# Reading the interface of a minibinder for a glycosyl transferase

The target is a glycosyl transferase family 28 C-terminal domain-containing protein from Coriobacteriia.

Target sequence: MVFVTVGTHEQPFDRLVKAIDGLVADGTLDEEVFVQTGYCTYEPEHCGWARFVPAPEMRSRMEEADVVVTHGGPSSFIEALAAGKAPVVVPRYERFGEHVNDHQVAFVRLVAERKGGIVPVYDVADMAAAIEGARRLSRSGAGFRSHNAEFCRELRERIEGL

Starting binder sequence: GYTAQEIALIILDQVKKTEINLGDDSPDTLKSIRVFGEYIRGSTESAEEIAKDLMAFLFWEFGVDDPDVLELIRDKILNN

Predicted starting complex, target first:
Amino acid sequence: MVFVTVGTHEQPFDRLVKAIDGLVADGTLDEEVFVQTGYCTYEPEHCGWARFVPAPEMRSRMEEADVVVTHGGPSSFIEALAAGKAPVVVPRYERFGEHVNDHQVAFVRLVAERKGGIVPVYDVADMAAAIEGARRLSRSGAGFRSHNAEFCRELRERIEGL
Amino acid sequence: GYTAQEIALIILDQVKKTEINLGDDSPDTLKSIRVFGEYIRGSTESAEEIAKDLMAFLFWEFGVDDPDVLELIRDKILNN
Repeated sequence: MVFVTVGTHEQPFDRLVKAIDGLVADGTLDEEVFVQTGYCTYEPEHCGWARFVPAPEMRSRMEEADVVVTHGGPSSFIEALAAGKAPVVVPRYERFGEHVNDHQVAFVRLVAERKGGIVPVYDVADMAAAIEGARRLSRSGAGFRSHNAEFCRELRERIEGL
Repeated sequence: GYTAQEIALIILDQVKKTEINLGDDSPDTLKSIRVFGEYIRGSTESAEEIAKDLMAFLFWEFGVDDPDVLELIRDKILNN
């Protein structure tokens, strides 16, 4: 199954939802797909969907999915990484009216170049290939850095002093 | 007062100082902090979303998984 989340930002992300719905409609995705659509104006015709889902459901859907597709918000794609998935990450663009600037694009590029573990999609024409790549990468497992007690202790002291 | 965005950027500056003090301030690490700072400066999200994004970044990038530290960060951002 594939789980898709566009996040909760007010500007629509119809470009992502249409791309996913189109892949189901033409048979390229031959599996169950669920889309959290947020403030999108387009409603999928070939996928299960809800505008918003509670946080526990978001977590369980990411854990159960074979592939997770997220927007470019760090909390969203990092949640997928924490669930052991290599997400497909589709950053929102200003030029498509999806956000007020390209900050998601810049951050997604950094993550993809520096650490890997995500499959970035800048042009939705690449969506089908990205989903298959993410499926393979997710099966290999994604690792988080282990606890860093010394860093946490010193950071706490600095933040407490604020 | 400070906005949630401004507090998040102040906390990022403390993260940078912590890396420098521990000798872990590689060019790649400093770039990661700078680019995430630019993400925060560009954010129009609620204070709650800014806090979630910063906590997620610190968890993933620096291994900050201590619930008390994460809650402290959240409280600093939300209570300004």

Nothing here is measured in a lab: the structures are computed, and each effect is judged by how a prediction model rates the interface.

## Round 1: W60A

W60A, in the binder's third helix, is predicted to bind worse than the starting design, which remains the reference, the best design so far. The tryptophan lies against target I78, L81, V111, K115 and F144, whereas alanine only grazes I78 and K115. Binder E61 also loses its salt bridge to target K115. A methyl group is probably too small to cover this largely hydrophobic patch.

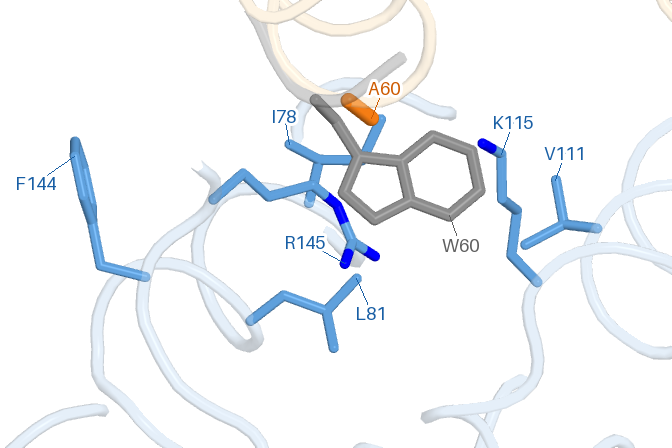
W60A among target I78, L81, V111, K115 and F144, with the old side chain gray, the new one orange and target residues blue. Throughout, dashed lines are the polar contacts of just the one model drawn; only those that persist from model to model count as bonds in the text.

## Round 2: Q14E

In the first helix, Q14E is predicted to boost binding. Glutamate has nearly the shape of glutamine and keeps its contacts with target R158 and L162, but its negative charge adds a salt bridge to R158. That pairing is the likely source of the gain, and the variant becomes the reference.

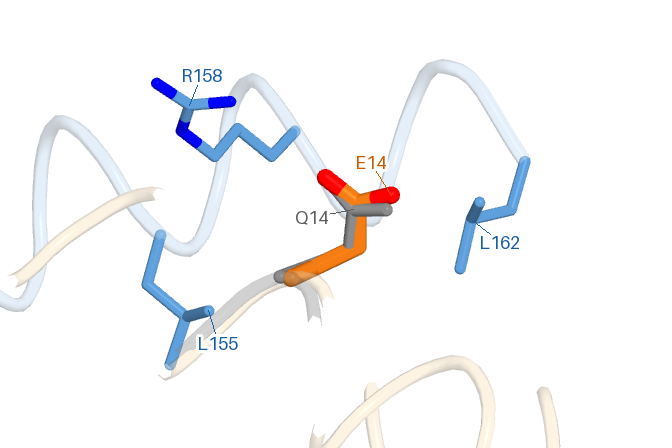
Q14E beside target L155, R158 and L162.

## Round 3: E14V+K17R+L58P

The combination E14V+K17R+L58P is predicted to bind far worse and is dropped. The model cannot place this binder reliably, so its new contacts are unknown. In the reference, binder E14 pairs with target R158, while binder K17 and L58 only brush target R158 and L155, respectively. Valine cannot form the salt bridge, and proline may disrupt the third helix, but the blame cannot be divided.

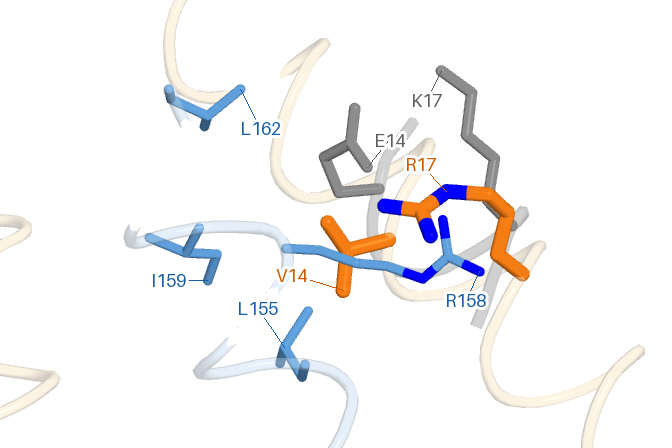
E14V and K17R laid onto the reference pose, near target L155, R158, I159 and L162.

## Round 4: E14S

On its own, E14S is predicted to diminish binding. Serine still touches target R158 but loses both the salt bridge and the contact with target L162. Together with round 2, this suggests that the position benefits from a negative charge on a side chain with some reach. The reference keeps E14.

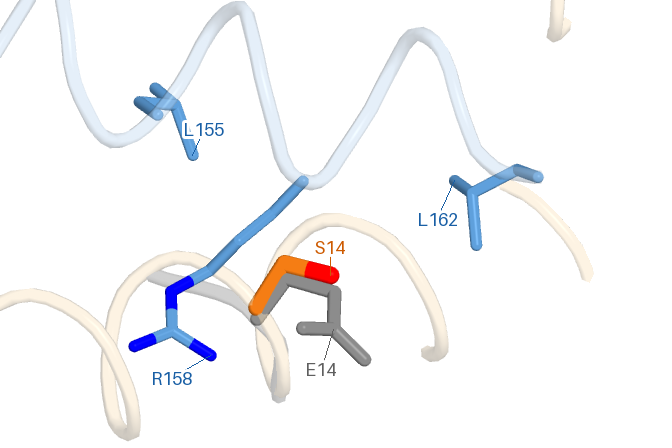
E14S next to target L155, R158 and L162.

## Round 5: D24Q

The loop substitution D24Q is predicted to leave binding about the same. Aspartate has no consistent partner, while glutamine hydrogen-bonds to target N148. Elsewhere, binder W60 gains a backbone hydrogen bond with target R145, and binder T29 loses its bond to target R114. These small polar changes may offset one another, and the reference stands.

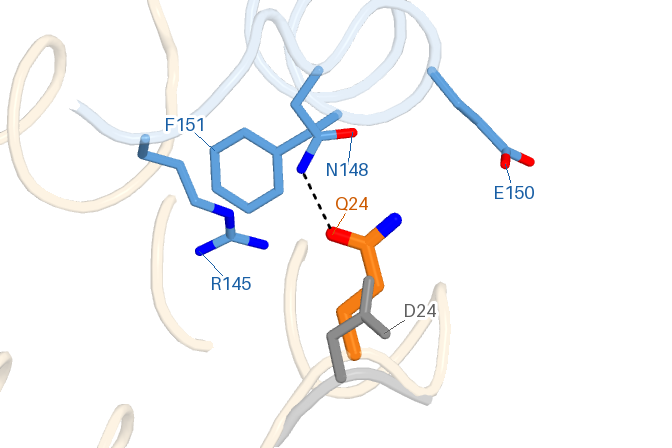
D24Q with target R145, N148, E150 and F151.

## Round 6: E19A+D24Q+E49Q

Together, E19A+D24Q+E49Q are predicted to be harmless but no help, so none is kept. In the first helix, alanine gives up most of the contact that E19 makes with target F151, while binder V15 gains contact with that ring, perhaps compensating. Binder Q24 again bonds to target N148. In the third helix, Q49 preserves glutamate's hydrogen bond to target S75, an interaction that needs no charge.

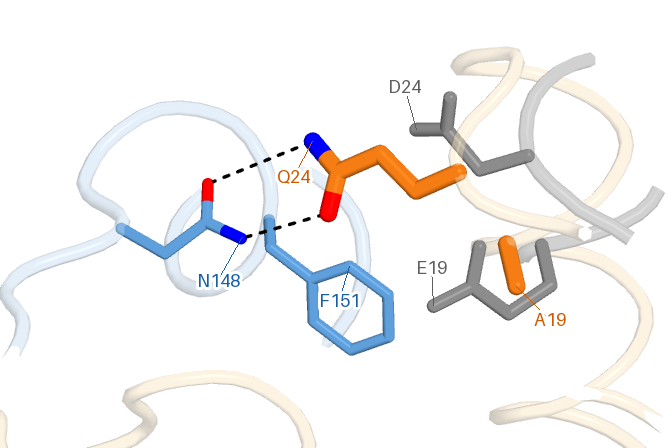
D24Q and E19A near target N148 and F151.

## Round 7: L22Y+Y39N+D65Y

With L22Y+Y39N+D65Y, the design is predicted to bind much worse, and the reference is unchanged. No trustworthy bound arrangement emerges, leaving only the old contacts to reason from. L22 in the binder's first helix rests on target E150, F151 and E154, and Y39 in its second covers target P74, H103 and Q104. Binder loop residue D65 hydrogen-bonds to target H147. Added bulk at 22 or 65, or the missing ring at 39, could each be responsible.

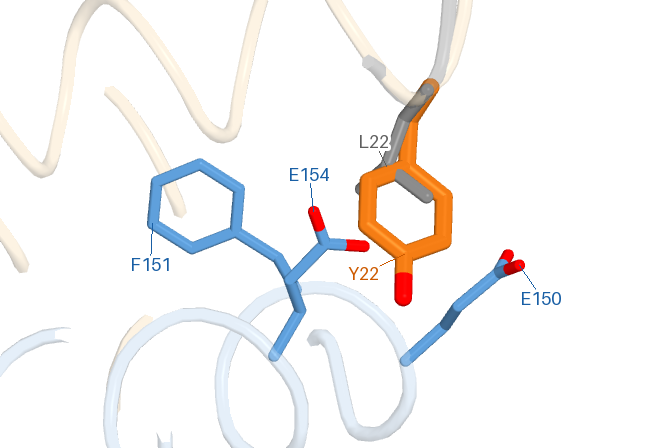
L22Y superimposed on the reference pose, beside target E150, F151 and E154.

## Round 8: I7M+V15A+E49Q

The set I7M+V15A+E49Q is predicted to bind better, and all three enter the reference. In the first helix, M7 just reaches target L162, where isoleucine has no steady contact. Shrinking V15 to alanine shifts its contact from target L155 to F151. Binder Q49 keeps the bond to target S75, and the backbone of binder E38 gains one to target H103. The helices may settle more comfortably, though no single substitution can take the credit.

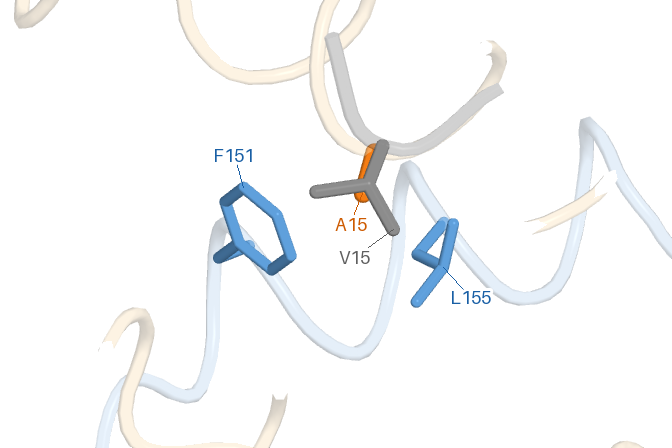
V15A with target F151 and L155.

## Round 9: W60L

W60L is predicted to make little difference to binding. Leucine retains the tryptophan's contacts with target I78, V111, K115 and F144, although a backbone hydrogen bond to K115 disappears. Set beside the alanine of round 1, this suggests that the patch needs hydrophobic bulk more than an aromatic ring. W60 stays in the reference.

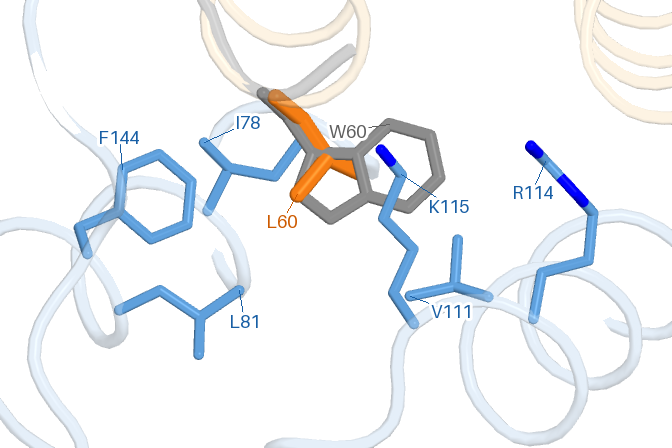
W60L among target I78, V111, K115 and F144.

## Round 10: A56M+G63L+D65S

Combining A56M+G63L+D65S is predicted to be very harmful to binding, and the set is discarded. In the third helix, M56 keeps alanine's contacts with target S75 and I78 and adds E79. In the following loop, L63 loses glycine's backbone hydrogen bonds to target S146 and N148, while S65 still bonds to target H147 but no longer nestles against it. Binder Y39 also loses contact with target Q104. A disturbed loop is a plausible cause, but so is crowding at 56.

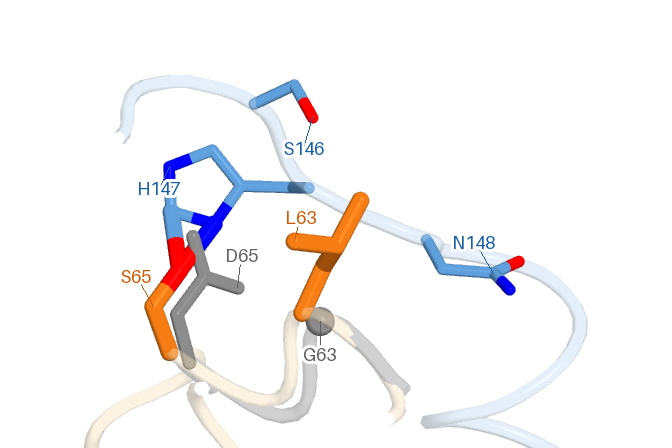
G63L and D65S alongside target S146, H147 and N148.

## Round 11: T18A

Back in the first helix, T18A is predicted to be neutral for binding and is not adopted. Alanine still meets target F151 and E154 but lacks the hydroxyl for threonine's hydrogen bond to target R158. Binder N21 also sits less closely against target E154. Neither lost interaction appears to contribute much.

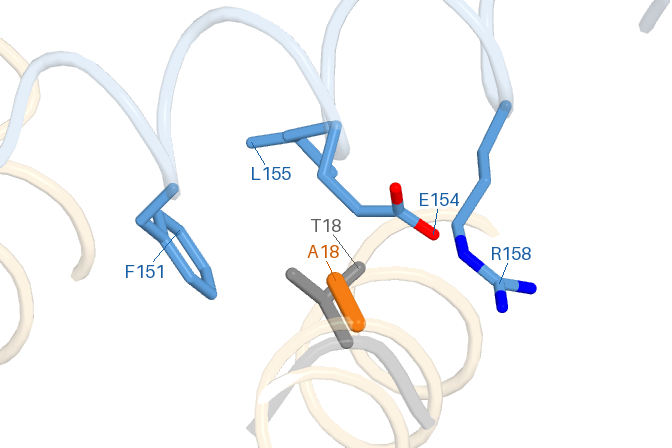
T18A facing target F151, E154, L155 and R158.

## Round 12: T18I+F57Y+W60Y

The variant T18I+F57Y+W60Y is predicted to bind about as well as the reference, which it does not replace. Binder I18 trades the hydrogen bond to target R158 for nonpolar contact with L155 and R158. In the third helix, Y57 meets target F107 as phenylalanine does, and Y60 covers the tryptophan's patch plus target L81. Elsewhere, binder D28 and S32 gain contacts with target R114, while binder N21 and L22 lose some of theirs. Keeping large rings at 57 and 60 probably preserves the hydrophobic center.

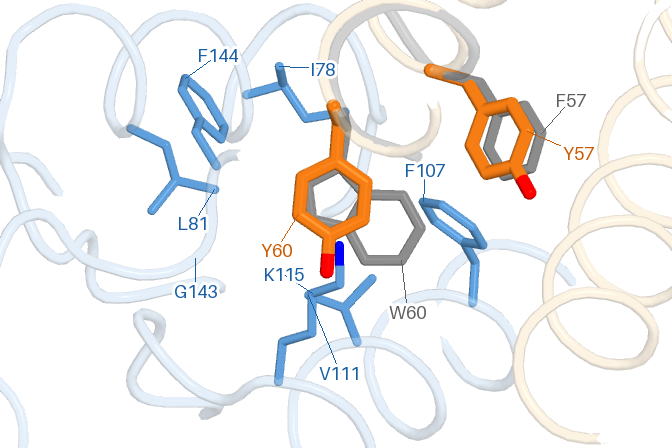
W60Y and F57Y among target I78, L81, F107, V111, K115 and F144.

## Round 13: G63S

For the loop substitution G63S, predicted binding is essentially unchanged. Glycine's backbone bonds to target S146 and N148 give way to a hydrogen bond from serine to the S146 backbone, and binder W60 gains contact with target L110. A small polar residue thus seems acceptable here, although the reference keeps glycine.

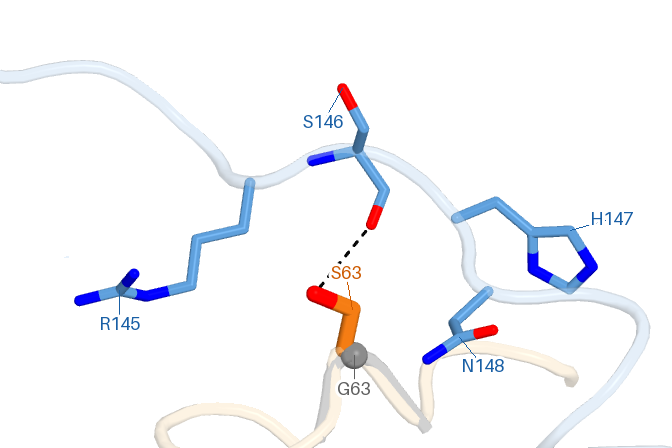
G63S beside target R145, S146, H147 and N148.

## Round 14: D65Y

Taken alone, D65Y is predicted to diminish binding sharply and is left behind. Tyrosine still leans on target H147, but aspartate's hydrogen bond to that residue is replaced by one to the backbone of target R145. The site may need a compact, negatively charged partner for the histidine. This substitution could account for round 7, without clearing the other two made there.

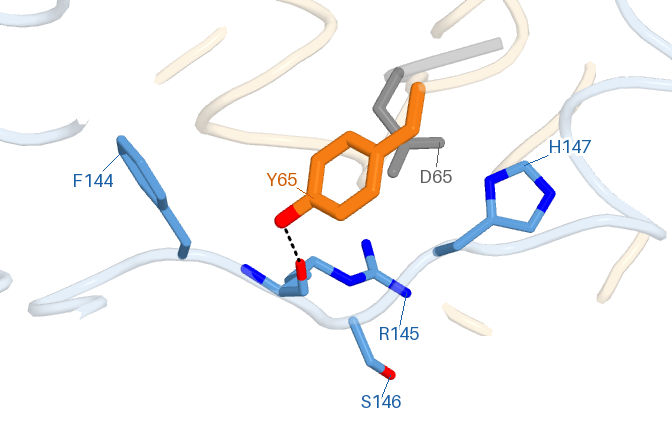
D65Y near target F144, R145, S146 and H147.

## Round 15: E61D

In the third helix, E61D is predicted to bind far worse, so the reference retains glutamate. Both side chains form a salt bridge with target R114, and the contacts therefore do not explain the loss. Aspartate is one methylene shorter and might strain the pairing, but that is conjecture.

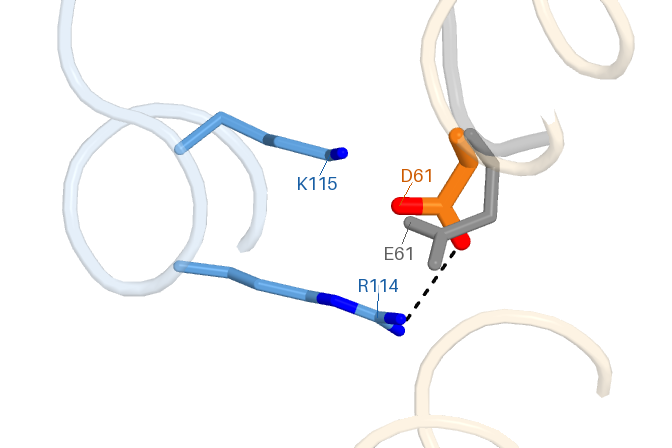
E61D opposite target R114 and K115.

## Round 16: T18G

T18G is predicted to be helpful for binding and joins the reference. Threonine rests on target F151 and E154 and bonds to R158, whereas glycine hardly reaches any of them. Binder L22 gains contact with target E154 and binder W60 with target L110, while binder N21 and I73 lose close contact with target E154 and I159. Removing the side chain may let the binder reseat in a way that alanine and isoleucine do not. That reading is tentative, especially as glycine usually destabilizes helices.

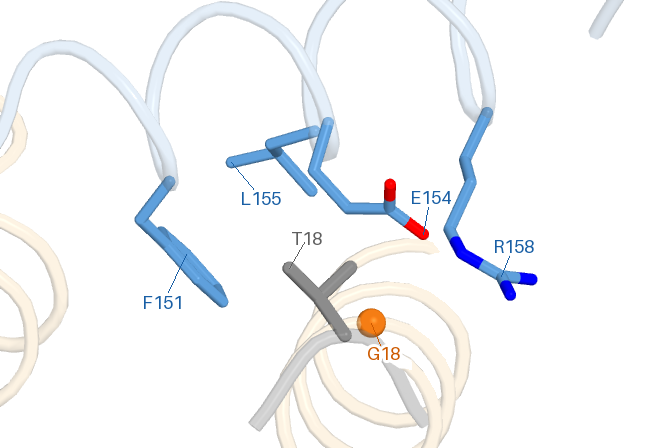
T18G facing target F151, E154, L155 and R158.

## Round 17: D24Q

Applied to the current reference, D24Q is predicted to bind worse and is not kept. Glutamine removes a negative charge close to target E150 and hydrogen-bonds to target N148, both apparently favorable changes. However, binder A15 loses contact with target F151, and binder F59 loses both its contact with target I78 and its backbone bond to S146. These losses may outweigh the local gain. The contrast with round 5 suggests that the effect depends on the rest of the binder.

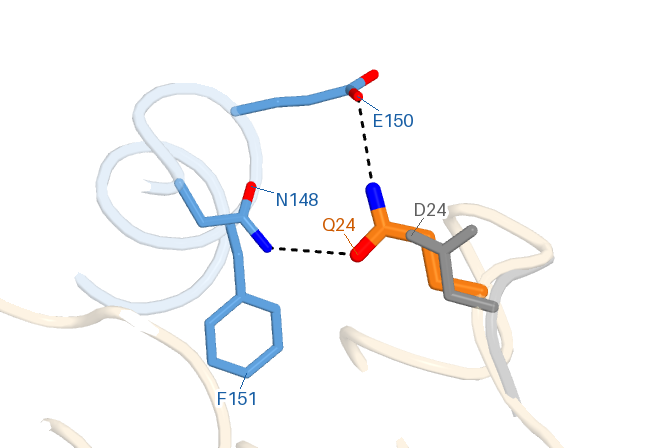
D24Q next to target N148, E150 and F151.

## What this target wants from a binder

The best design overall is the reference from round 16. It carries I7M+Q14E+V15A+T18G+E49Q, has a confidently modelled interface and is predicted to bind far better than the start.

Final binder sequence: GYTAQEMALIILDEAKKGEINLGDDSPDTLKSIRVFGEYIRGSTESAEQIAKDLMAFLFWEFGVDDPDVLELIRDKILNN

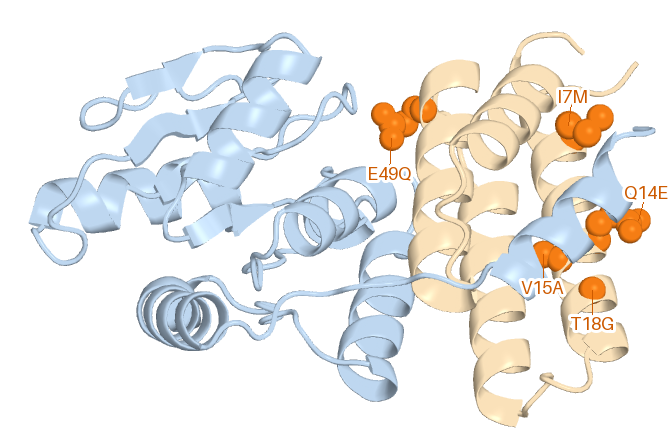
The final complex, with the target pale blue, the binder pale orange and the side chains that differ from the start as orange spheres.

The predictions favor a large hydrophobic side chain at binder position 60, covering target I78, V111 and F144. Tryptophan and leucine both serve, as does tyrosine in the one combination tried. They also favor specific acidic residues: glutamate at 14 for target R158, glutamate at 61 for target R114 and K115, and aspartate at 65 for target H147.

Opposite target F151, glycine is preferred at binder position 18. Alanine at 15, methionine at 7 and glutamine at 49 are supported only as a group. At 63, glycine or serine maintains a hydrogen bond with the target loop. Binder V35, F36, Y39 and F57 cover the surface around target P74 and F107, although no round tests them individually.

The predictions argue against alanine at 60, serine at 14, aspartate at 61, tyrosine at 65 and, in the final background, glutamine at 24. Proline in the third helix, leucine at 63 and loss of the ring at 39 also deserve caution, though each appears only alongside other substitutions.